Interviewer: The target is an ArsC family transcriptional regulator from Alphaproteobacteria, possibly just one domain of it, and the binder is an antibody Fv.

Target sequence: MSAGPVTLYGLKNCDSCKKALKELDASDRESAFVDIREDADLDRLLPAWLKAVGAEKLVNRRSTTWRTLSEAEKSGALGQGAAALLKANPTLIKRPVIDTGAEILVGWDSGTQQALAR

Starting heavy and light chains: VH: QVQLQESGPGLVKPSETLSLTCTVSGGSISTGNVAWGWIRQPPGKGLEWIGSIFSNGATSYNPSLKSRVTISVDTSKNQFSLKMNSMTAADTAVYYCARVLIVKSADYSDLEDPIFDYWGQGTLVTVSS VL: QSALTQPPSVSGAPGQRVAISCTGSSANFDESSEIHWYQQLPRTAPKLLIYGRDKRASGVPDRFSGSQSGTSASLVITGLQPEDEADYFCQSEDIKSFPLVFGTGTKVTVL

This is the structural model for those sequences.
């Protein structure tokens, strides 16, 4: 029995997102792309994602946007203020976010690929 | 083209505060997508990043040094500075200032890495009583 | 101490090939970590040599090359010349606590 469809959240110009979509298509995994800025309901999604994976995994701290934040903004972003900060700055969301229906996976690394292969 | 020059005292007594300044020439300290960093090297040993600052004042520090380090920027003088409290003999080192360029990852385009593309010549700071 | 480990020294005769390894701890790095390289000639400041795994900085001869697999990287010098005698440091950013980390350093001796 093949695994079920996934939803991939990202940005149109994100190479990791493009690579993930190509690899999912090559493996015959049904997938849908949702643009985080234009099509995603972040008010609903961000709290669910943060509960599933935590702010440390979801927040892209390897970006210029993150590095130029104040210490107070950085501290809040890893705690109670994460959803508000990520909604205001969608490029801080680590991409892709993949919803399998059973779990939330973040980033296109070997861990995500192994989880999808099960 | 961009040049950095450290200035400050070469000798500091134990428990005193080190104060160094880096003067940037051949470019603006307010240039976007760069930070300005301090790195040190004890004699005969390796390199240790101390911390970095963006022109808007945002800082990051090596966690092992954070409690006693302050980095600041003065855009009107095209300078940034290091203060390190409670100096000990273990802090004797050559101190470098450097430009930190933020570059995109080739394989993960949403990730960006800091690299040190321009360095000052370094200044030896000796902590001795 | 450093999460990026290098051999303390390597040596080669003029014209030979030397390789310098840089191994990142899996506690501090993963496959997304990119390893950069610096050359420090005697009594001088470090100079950017290789960045982004394999890109040469401006002015760096093509006898210097970098490669990376996972958290392990290699700097290769072919056609070794006397002026290549220097200390070489790798560098990356720790993914857990986000400090910038330099490797332990490798002295290259030209025989």
């Amino acid at each position: 029995m093949s695994a079920g469809p996934v939803t991939l959240y990202g940005l149109k110009n994100c190479d990791s997102c493009k690579k993930a979509l190509k690899e999912l298509d090559a493996s015959d995994r049904e997938s849908a792309f949702v643009d985080i800025r234009e099509d995603a309901d972040l008010d609903r999604l961000l709290p669910a994602w943060l509960k599933a994976v935590g702010a440390e995994k979801l927040v892209n701290r390897r970006s210029t946007t993150w590095r130029t934040l104040s210490e107070a903004e950085k501290s809040g972003a890893l705690g109670q203020g994460a959803a508000a900060l990520l909604k205001a700055n969608p490029t801080l969301i680590k991409r892709p976010v993949i919803d399998t229906g059973a779990e939330i996976l973040v980033g296109w690394d070997s861990g995500t690929q192994q989880a999808l292969a099960r | 083209q961009v040049q950095l020059q450290e200035s400050g005292p070469g000798l500091v007594k134990p428990s005193e505060t080190l104060s160094l300044t880096c003067t940037v020439s051949g470019g603006s300290i307010s240039t976007g997508n760069v930070a300005w960093g301090w790195i040190r090297q004890p004699p005969g040993k390796g390199l240790e990043w101390i911390g970095s600052i963006f022109s808007n004042g945002a800082t990051s520090y090596n966690p092992s040094l954070k409690s006693r380090v302050t980095i600041s920027v003065d855009t009107s003088k095209n300078q940034f500075s290091l203060k390190m409290n409670s100096m000990t003999a273990a802090d004797t080192a050559v101190y470098y200032c450097a430009r930190v360029l933020i570059v995109k990852s080739a394989d993960y385009s949403d990730l960006e890495d800091p690299i040190f593309d321009y360095w000052g010549q370094g200044t030896l700071v000796t902590v001795s009583s | 101490q450093s999460a990026l480990t290098q051999p303390p020294s390597v040596s080669g005769a003029p014209g030979q090939r030397v390789a310098i390894s840089c191994t990142g701890s899996s506690a501090n790095f993963d496959e997304s970590s990119e390893i950069h390289w610096y050359q420090q000639l005697p009594r001088t400041a470090p100079k950017l040599l290789i960045y982004g795994r394999d890109k040469r900085a401006s002015g760096v001869p093509d006898r210097f090359s970098g490669s990376q697999s996972g958290t392990s990287a290699s700097l290769v010098i072919t056609g070794l010349q006397p002026e290549d005698e220097a200390d070489y440091f790798c560098q990356s950013e720790d993914i857990k606590s986000f400090p910038l980390v330099f490797g332990t350093g490798t002295k290259v001796t030209v025989l």

What does the site look like?

Designer: It centres on the target's Asn60 to Thr68, a loop running into a helix, with arginines at 61, 62 and 67. Target Asp15, Ser16, Asp109 and Ser110 also belong to the site. Numbering is sequential along each chain, not by an antibody scheme. All structures and outcomes here come from computation rather than experiment. Each mutant is compared with the parent, meaning the best design so far.

Interviewer: Does the binder bind better with heavy Leu111Glu?

Designer: No, it is predicted to be about the same. This CDR-H3 leucine packs against target Arg62, and glutamate keeps that contact while adding a salt bridge. Light Asp30 and Ser33 also engage Arg62, but heavy Asp113 loses its bridge to it and light Ser32 a backbone hydrogen bond. The arginine seems to trade partners without net gain.

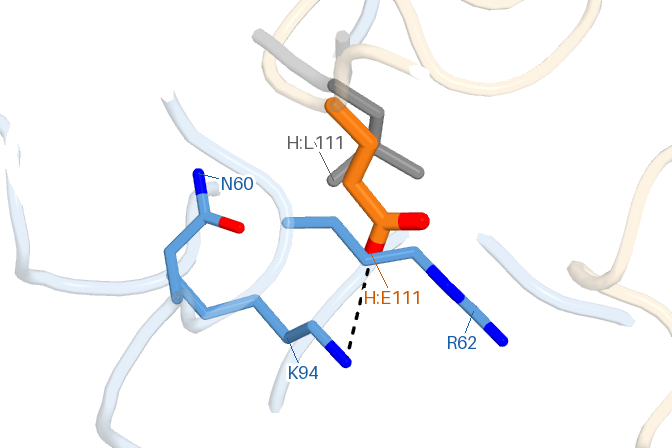
Heavy Leu111Glu, with the old side chain in gray, the new one in orange, and target Asn60, Arg62 and Lys94 in blue. The close-ups each come from a single predicted structure, whose polar contacts are dashed; the text counts only contacts that most of the models share.

Interviewer: Up, down or flat: how does heavy Leu111Met affect binding?

Designer: Flat, by prediction. Methionine still lies against target Arg62 and also reaches Lys94. With three side chains faring alike, this position appears tolerant.

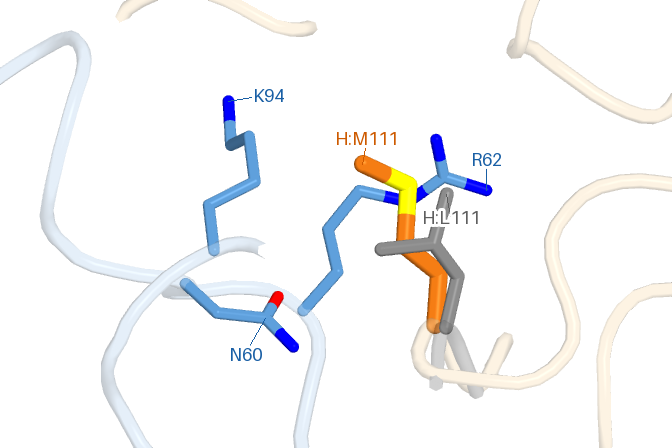
Heavy Leu111Met with target Asn60, Arg62 and Lys94.

Interviewer: Is heavy Ile102Phe an improvement on the parent?

Designer: Yes, a predicted improvement, and it becomes the parent. Isoleucine at this CDR-H3 position only grazes target Thr64 and Arg67. Phenylalanine packs against Arg67, while heavy Pro114 eases away from it. An aromatic face suits arginine's flat, positive guanidinium group, which may explain the gain.

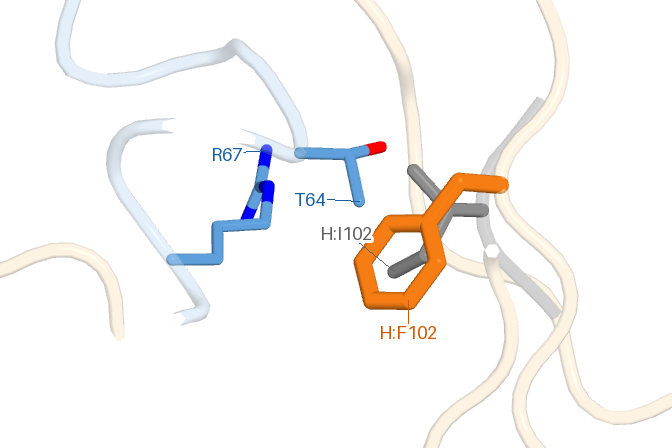
Heavy Ile102Phe with target Thr64 and Arg67.

Interviewer: What is your verdict on heavy Tyr108Ile?

Designer: Neutral; modelled binding is flat. Both side chains at this CDR-H3 position merely brush target Ser16 and Trp108. Heavy Ser109 loses its hold on target Asp15, while heavy Phe102 gains contact with target Thr64, and these shifts may cancel.

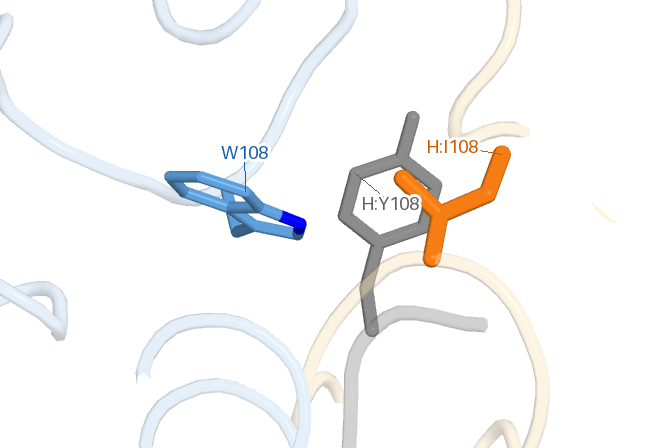
Heavy Tyr108Ile with target Trp108, the old binder overlaid on the new pose.

Interviewer: If built, would light Glu93Gln beat the parent?

Designer: Probably not; it is expected to fall short. The CDR-L3 glutamate forms a salt bridge with target Arg67. Glutamine has nearly the same shape and still hydrogen-bonds to it, so the missing negative charge is the likely cause.

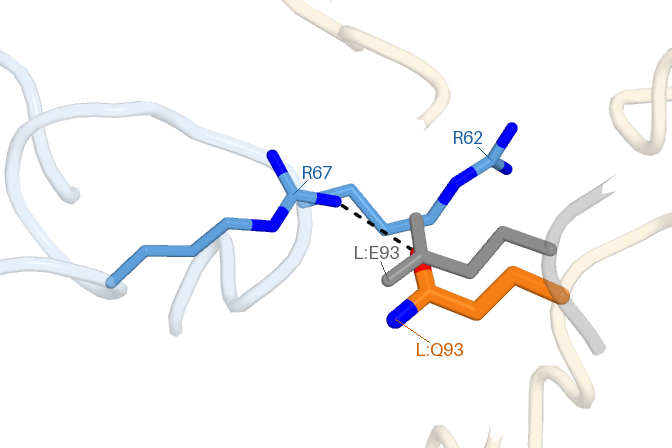
Light Glu93Gln with target Arg62 and Arg67.

Interviewer: If we swap in heavy Asn33Lys, does the binder hold on any differently?

Designer: Not really; the predicted hold is as before. Asparagine in CDR-H1 hardly reaches target Thr64, whereas the longer lysine rests against it. Heavy Ser109 also gains a hydrogen bond to the backbone of target Ser16, but these additions bring no clear benefit.

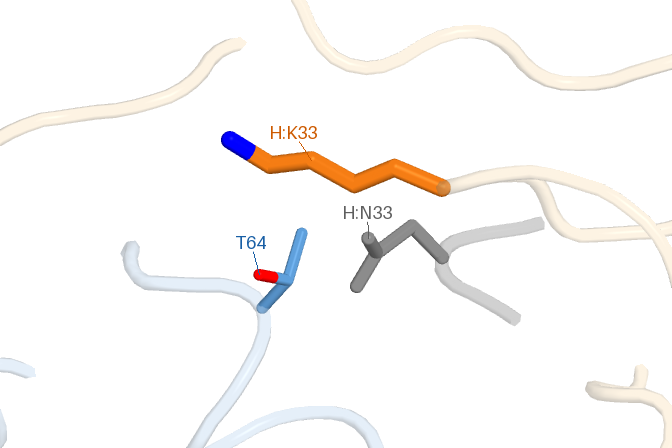
Heavy Asn33Lys with target Thr64.

Interviewer: Does heavy Tyr108Phe make it bind better?

Designer: Yes, predicted binding is better, so this change joins heavy Phe102 in the parent. Tyrosine only skims target Ser16 and Trp108, whereas phenylalanine packs against target Asp109. Next door, heavy Ser109 gains hydrogen bonds to the backbone and side chain of target Ser16. Since isoleucine brings no gain, keeping the ring while dropping the hydroxyl may be what lets the loop settle.

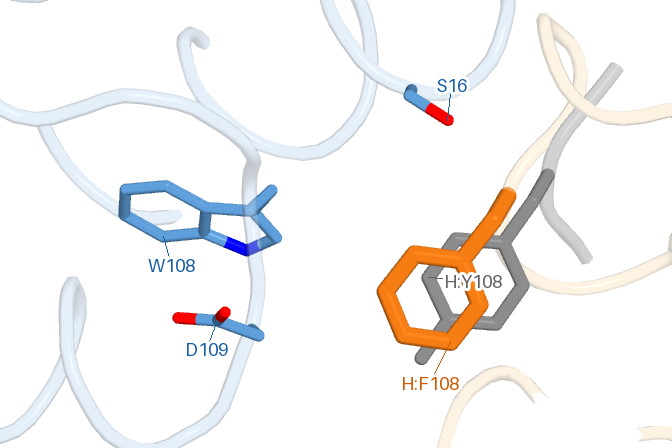
Heavy Tyr108Phe with target Ser16, Trp108 and Asp109.

Interviewer: Is heavy Ala58Tyr up, down or flat?

Designer: Down, in the prediction. The CDR-H2 alanine sits against target Thr68, and tyrosine extends that contact to Leu69 and Ser70. Nothing is visibly lost, so the contacts don't explain the drop. The ring may simply be too bulky here.

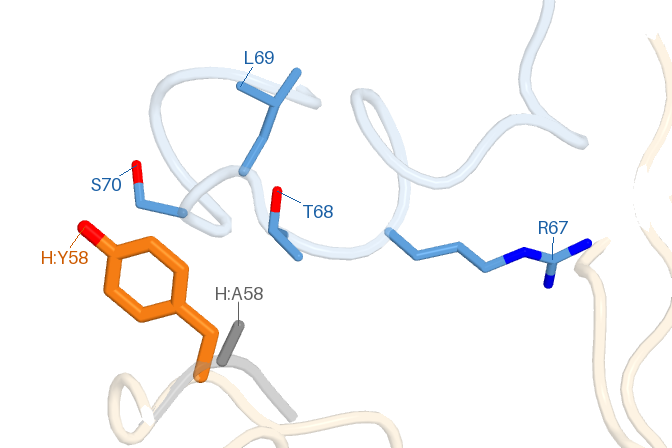
Heavy Ala58Tyr with target Arg67, Thr68, Leu69 and Ser70.

Interviewer: Does heavy Ser60Glu improve on the parent?

Designer: No, the two are predicted to be roughly equal. This CDR-H2 serine makes no consistent contact, while glutamate packs against target Arg67 and forms a salt bridge. That arginine already pairs with light Glu93, so a second acid may have little to add.

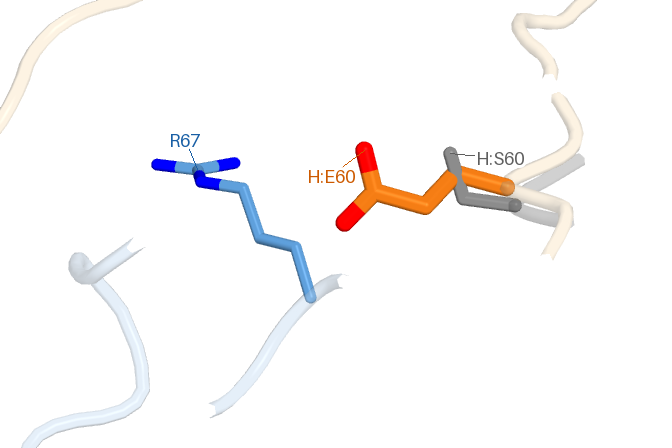
Heavy Ser60Glu with target Arg67.

Interviewer: What verdict does heavy Asn33Lys get now that the parent carries heavy Phe108?

Designer: Neutral, with computed binding flat again. Lysine once more turns a glancing touch on target Thr64 into packing, and the new background makes it no more useful.

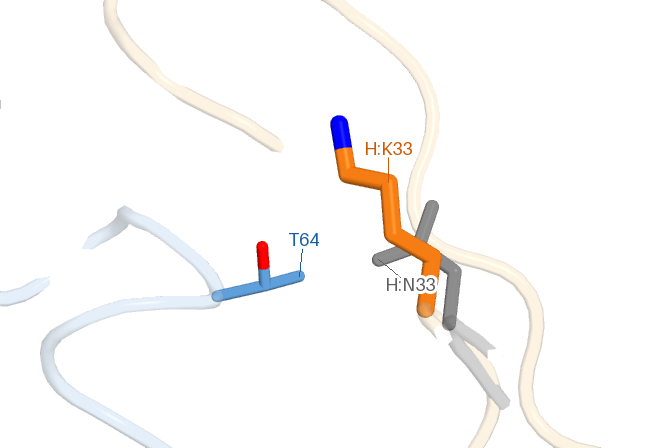
Heavy Asn33Lys in the newer parent, with target Thr64.

Interviewer: Would heavy Asn33Ser beat the parent?

Designer: Probably not; they are expected to be even. Serine, like asparagine, scarcely meets target Thr64. Shorter and longer polar side chains fare alike, suggesting that little depends on this contact.

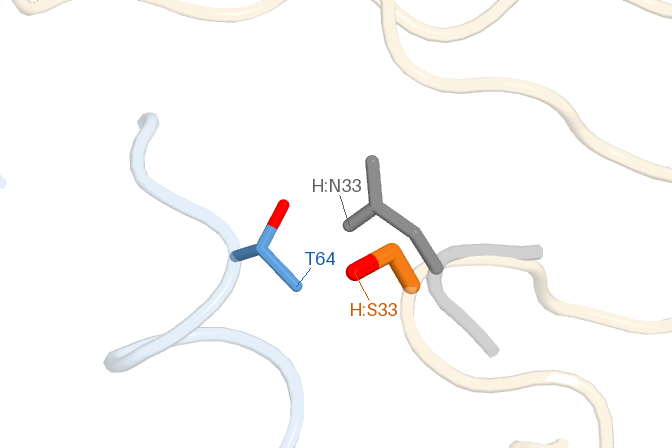
Heavy Asn33Ser with target Thr64.

Interviewer: Does swapping in light Glu31Asp alter the hold?

Designer: Yes, it is predicted to weaken. The CDR-L1 glutamate packs against target Asp109 and Ser110 and hydrogen-bonds to Ser110's backbone and side chain, despite the like charge on Asp109. Aspartate keeps the charge but is one carbon shorter, and only grazes Ser110. Heavy Ser109 also loses two hydrogen bonds to target Ser16. Reach appears to matter.

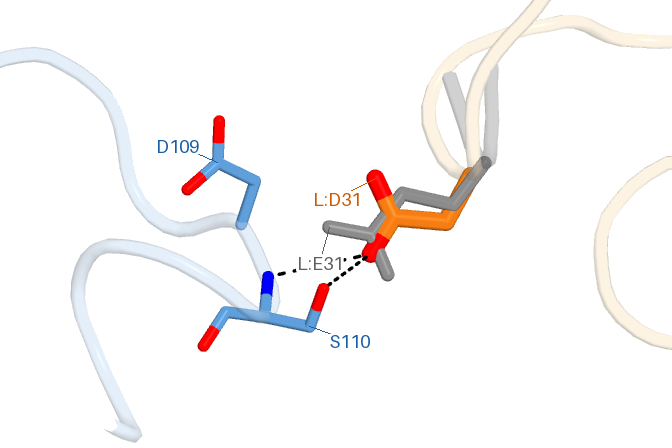
Light Glu31Asp with target Asp109 and Ser110.

Interviewer: Is binding better with light Glu31Ile?

Designer: No, it is predicted to be far worse. Isoleucine removes the like-charge pairing with target Asp109, but its side chain cannot hydrogen-bond, and it makes only faint contact with Asp109 and Ser110. Heavy Ser109 loses its hydrogen bonds to target Ser16 too. Those losses apparently far outweigh any relief from repulsion.

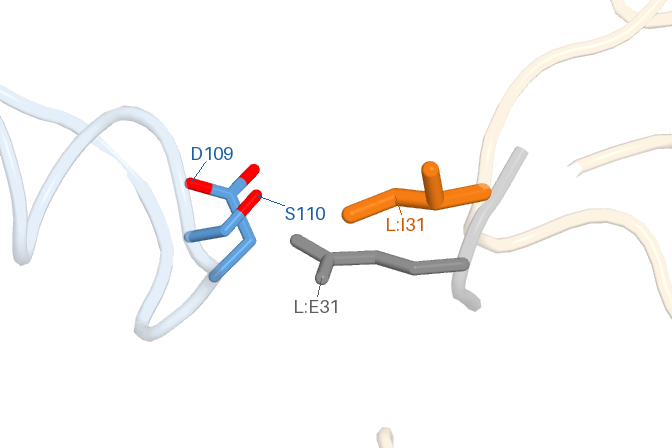
Light Glu31Ile with target Asp109 and Ser110.

Interviewer: Up, down or flat for heavy Phe102Trp?

Designer: Modelled binding goes down. Tryptophan keeps the packing on target Arg67 and adds Thr64, so the contacts alone don't account for it. With isoleucine also behind phenylalanine, I infer that a single ring is the right size and shape.

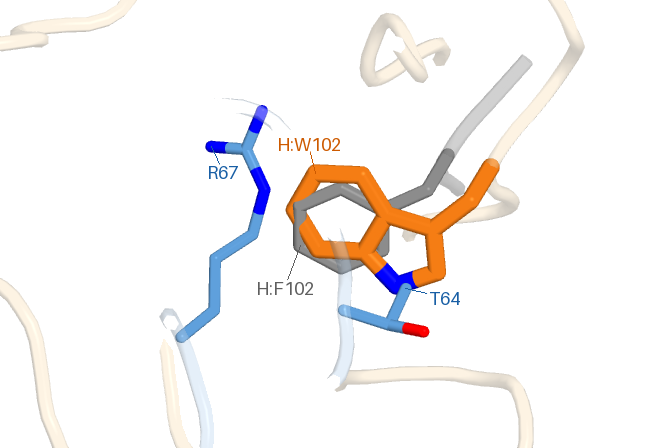
Heavy Phe102Trp with target Thr64 and Arg67.

Interviewer: Is light Ser32Asn an improvement?

Designer: No, a predicted step backward. This CDR-L1 serine hydrogen-bonds to target Arg62 through both backbone and side chain, and asparagine keeps only the backbone bond. Heavy Phe108 also comes off target Asp109, and heavy Ser109 loses two bonds to target Ser16. The small hydroxyl may help keep both loops seated.

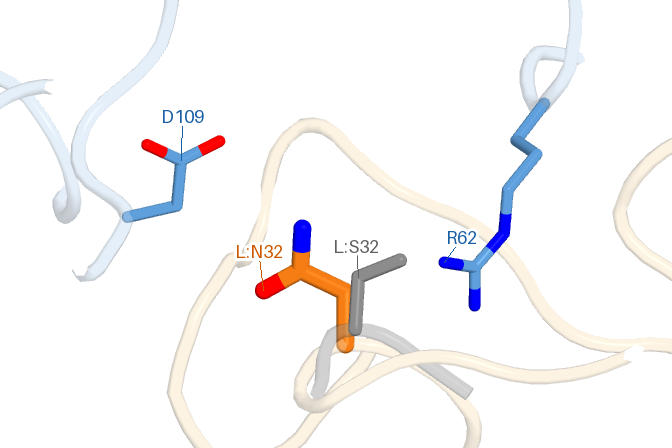
Light Ser32Asn with target Arg62 and Asp109.

Interviewer: What is your verdict on light Glu31His?

Designer: Strongly unfavourable; predicted binding drops sharply. Histidine makes no lasting contact, forfeiting glutamate's packing and its bonds to target Ser110. Heavy Phe108 leaves target Asp109, and heavy Ser109 sheds two bonds to target Ser16. All three replacements for light Glu31 disturb CDR-H3, suggesting that the glutamate supports this whole side of the interface.

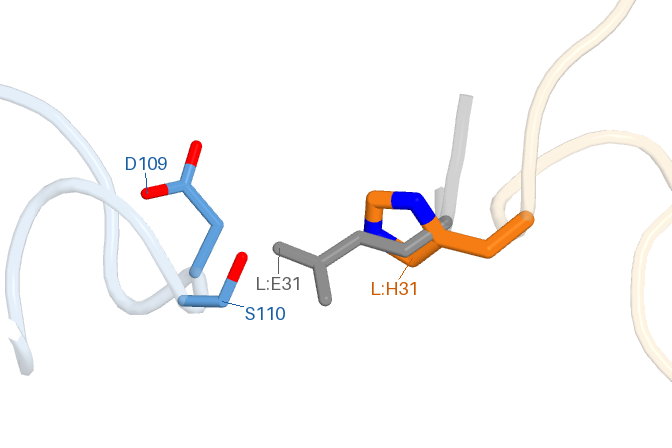
Light Glu31His with target Asp109 and Ser110.

Interviewer: If built, would heavy Pro114Ala beat the parent?

Designer: Probably not; the prediction has it falling short. In this parent the CDR-H3 proline only brushes target Arg67, as does alanine, so the contacts offer no explanation. Proline restricts the backbone and may help hold the loop in shape.

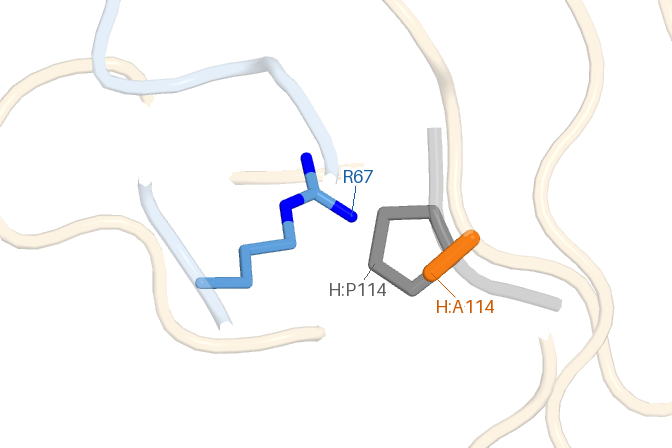
Heavy Pro114Ala with target Arg67.

Interviewer: Which design comes out best overall?

Designer: The one carrying heavy Ile102Phe + Tyr108Phe, with the light chain unchanged. It is predicted to bind better than the starting design, and its interface is modelled with confidence.

Final sequences: VH: QVQLQESGPGLVKPSETLSLTCTVSGGSISTGNVAWGWIRQPPGKGLEWIGSIFSNGATSYNPSLKSRVTISVDTSKNQFSLKMNSMTAADTAVYYCARVLFVKSADFSDLEDPIFDYWGQGTLVTVSS VL: QSALTQPPSVSGAPGQRVAISCTGSSANFDESSEIHWYQQLPRTAPKLLIYGRDKRASGVPDRFSGSQSGTSASLVITGLQPEDEADYFCQSEDIKSFPLVFGTGTKVTVL

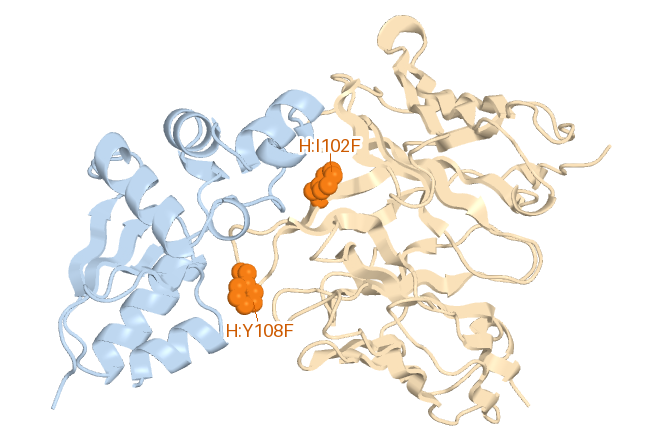
The whole final complex, with the target in pale blue, the binder in pale orange, and the side chains that differ from the start as orange spheres.

Interviewer: So what does this target want from a binder?

Designer: Around target Arg67, the predictions favor a phenylalanine at heavy 102 and a negative charge at light 93. At target Arg62, they favor the small hydroxyl of light Ser32. Toward target Asp109 and Ser110, they favor a phenylalanine at heavy 108 and, above all, a glutamate at light 31, long enough to hydrogen-bond to Ser110. Heavy Ser109's bonds to target Ser16 tend to accompany that arrangement.

Heavy Glu112 hydrogen-bonds to target Arg62, Thr64 and Arg67, heavy Asp113 pairs with Arg62, and heavy Phe54 and light Phe98 supply packing, though no mutant tests these directly. Heavy 33, 60 and 111 accept the changes tried, but extra contacts or salt bridges there bring no predicted gain.

The predictions argue against bulkier side chains such as tyrosine at heavy 58 or tryptophan at heavy 102, against giving up heavy Pro114, and against replacing light Glu31 just because it sits near a like charge.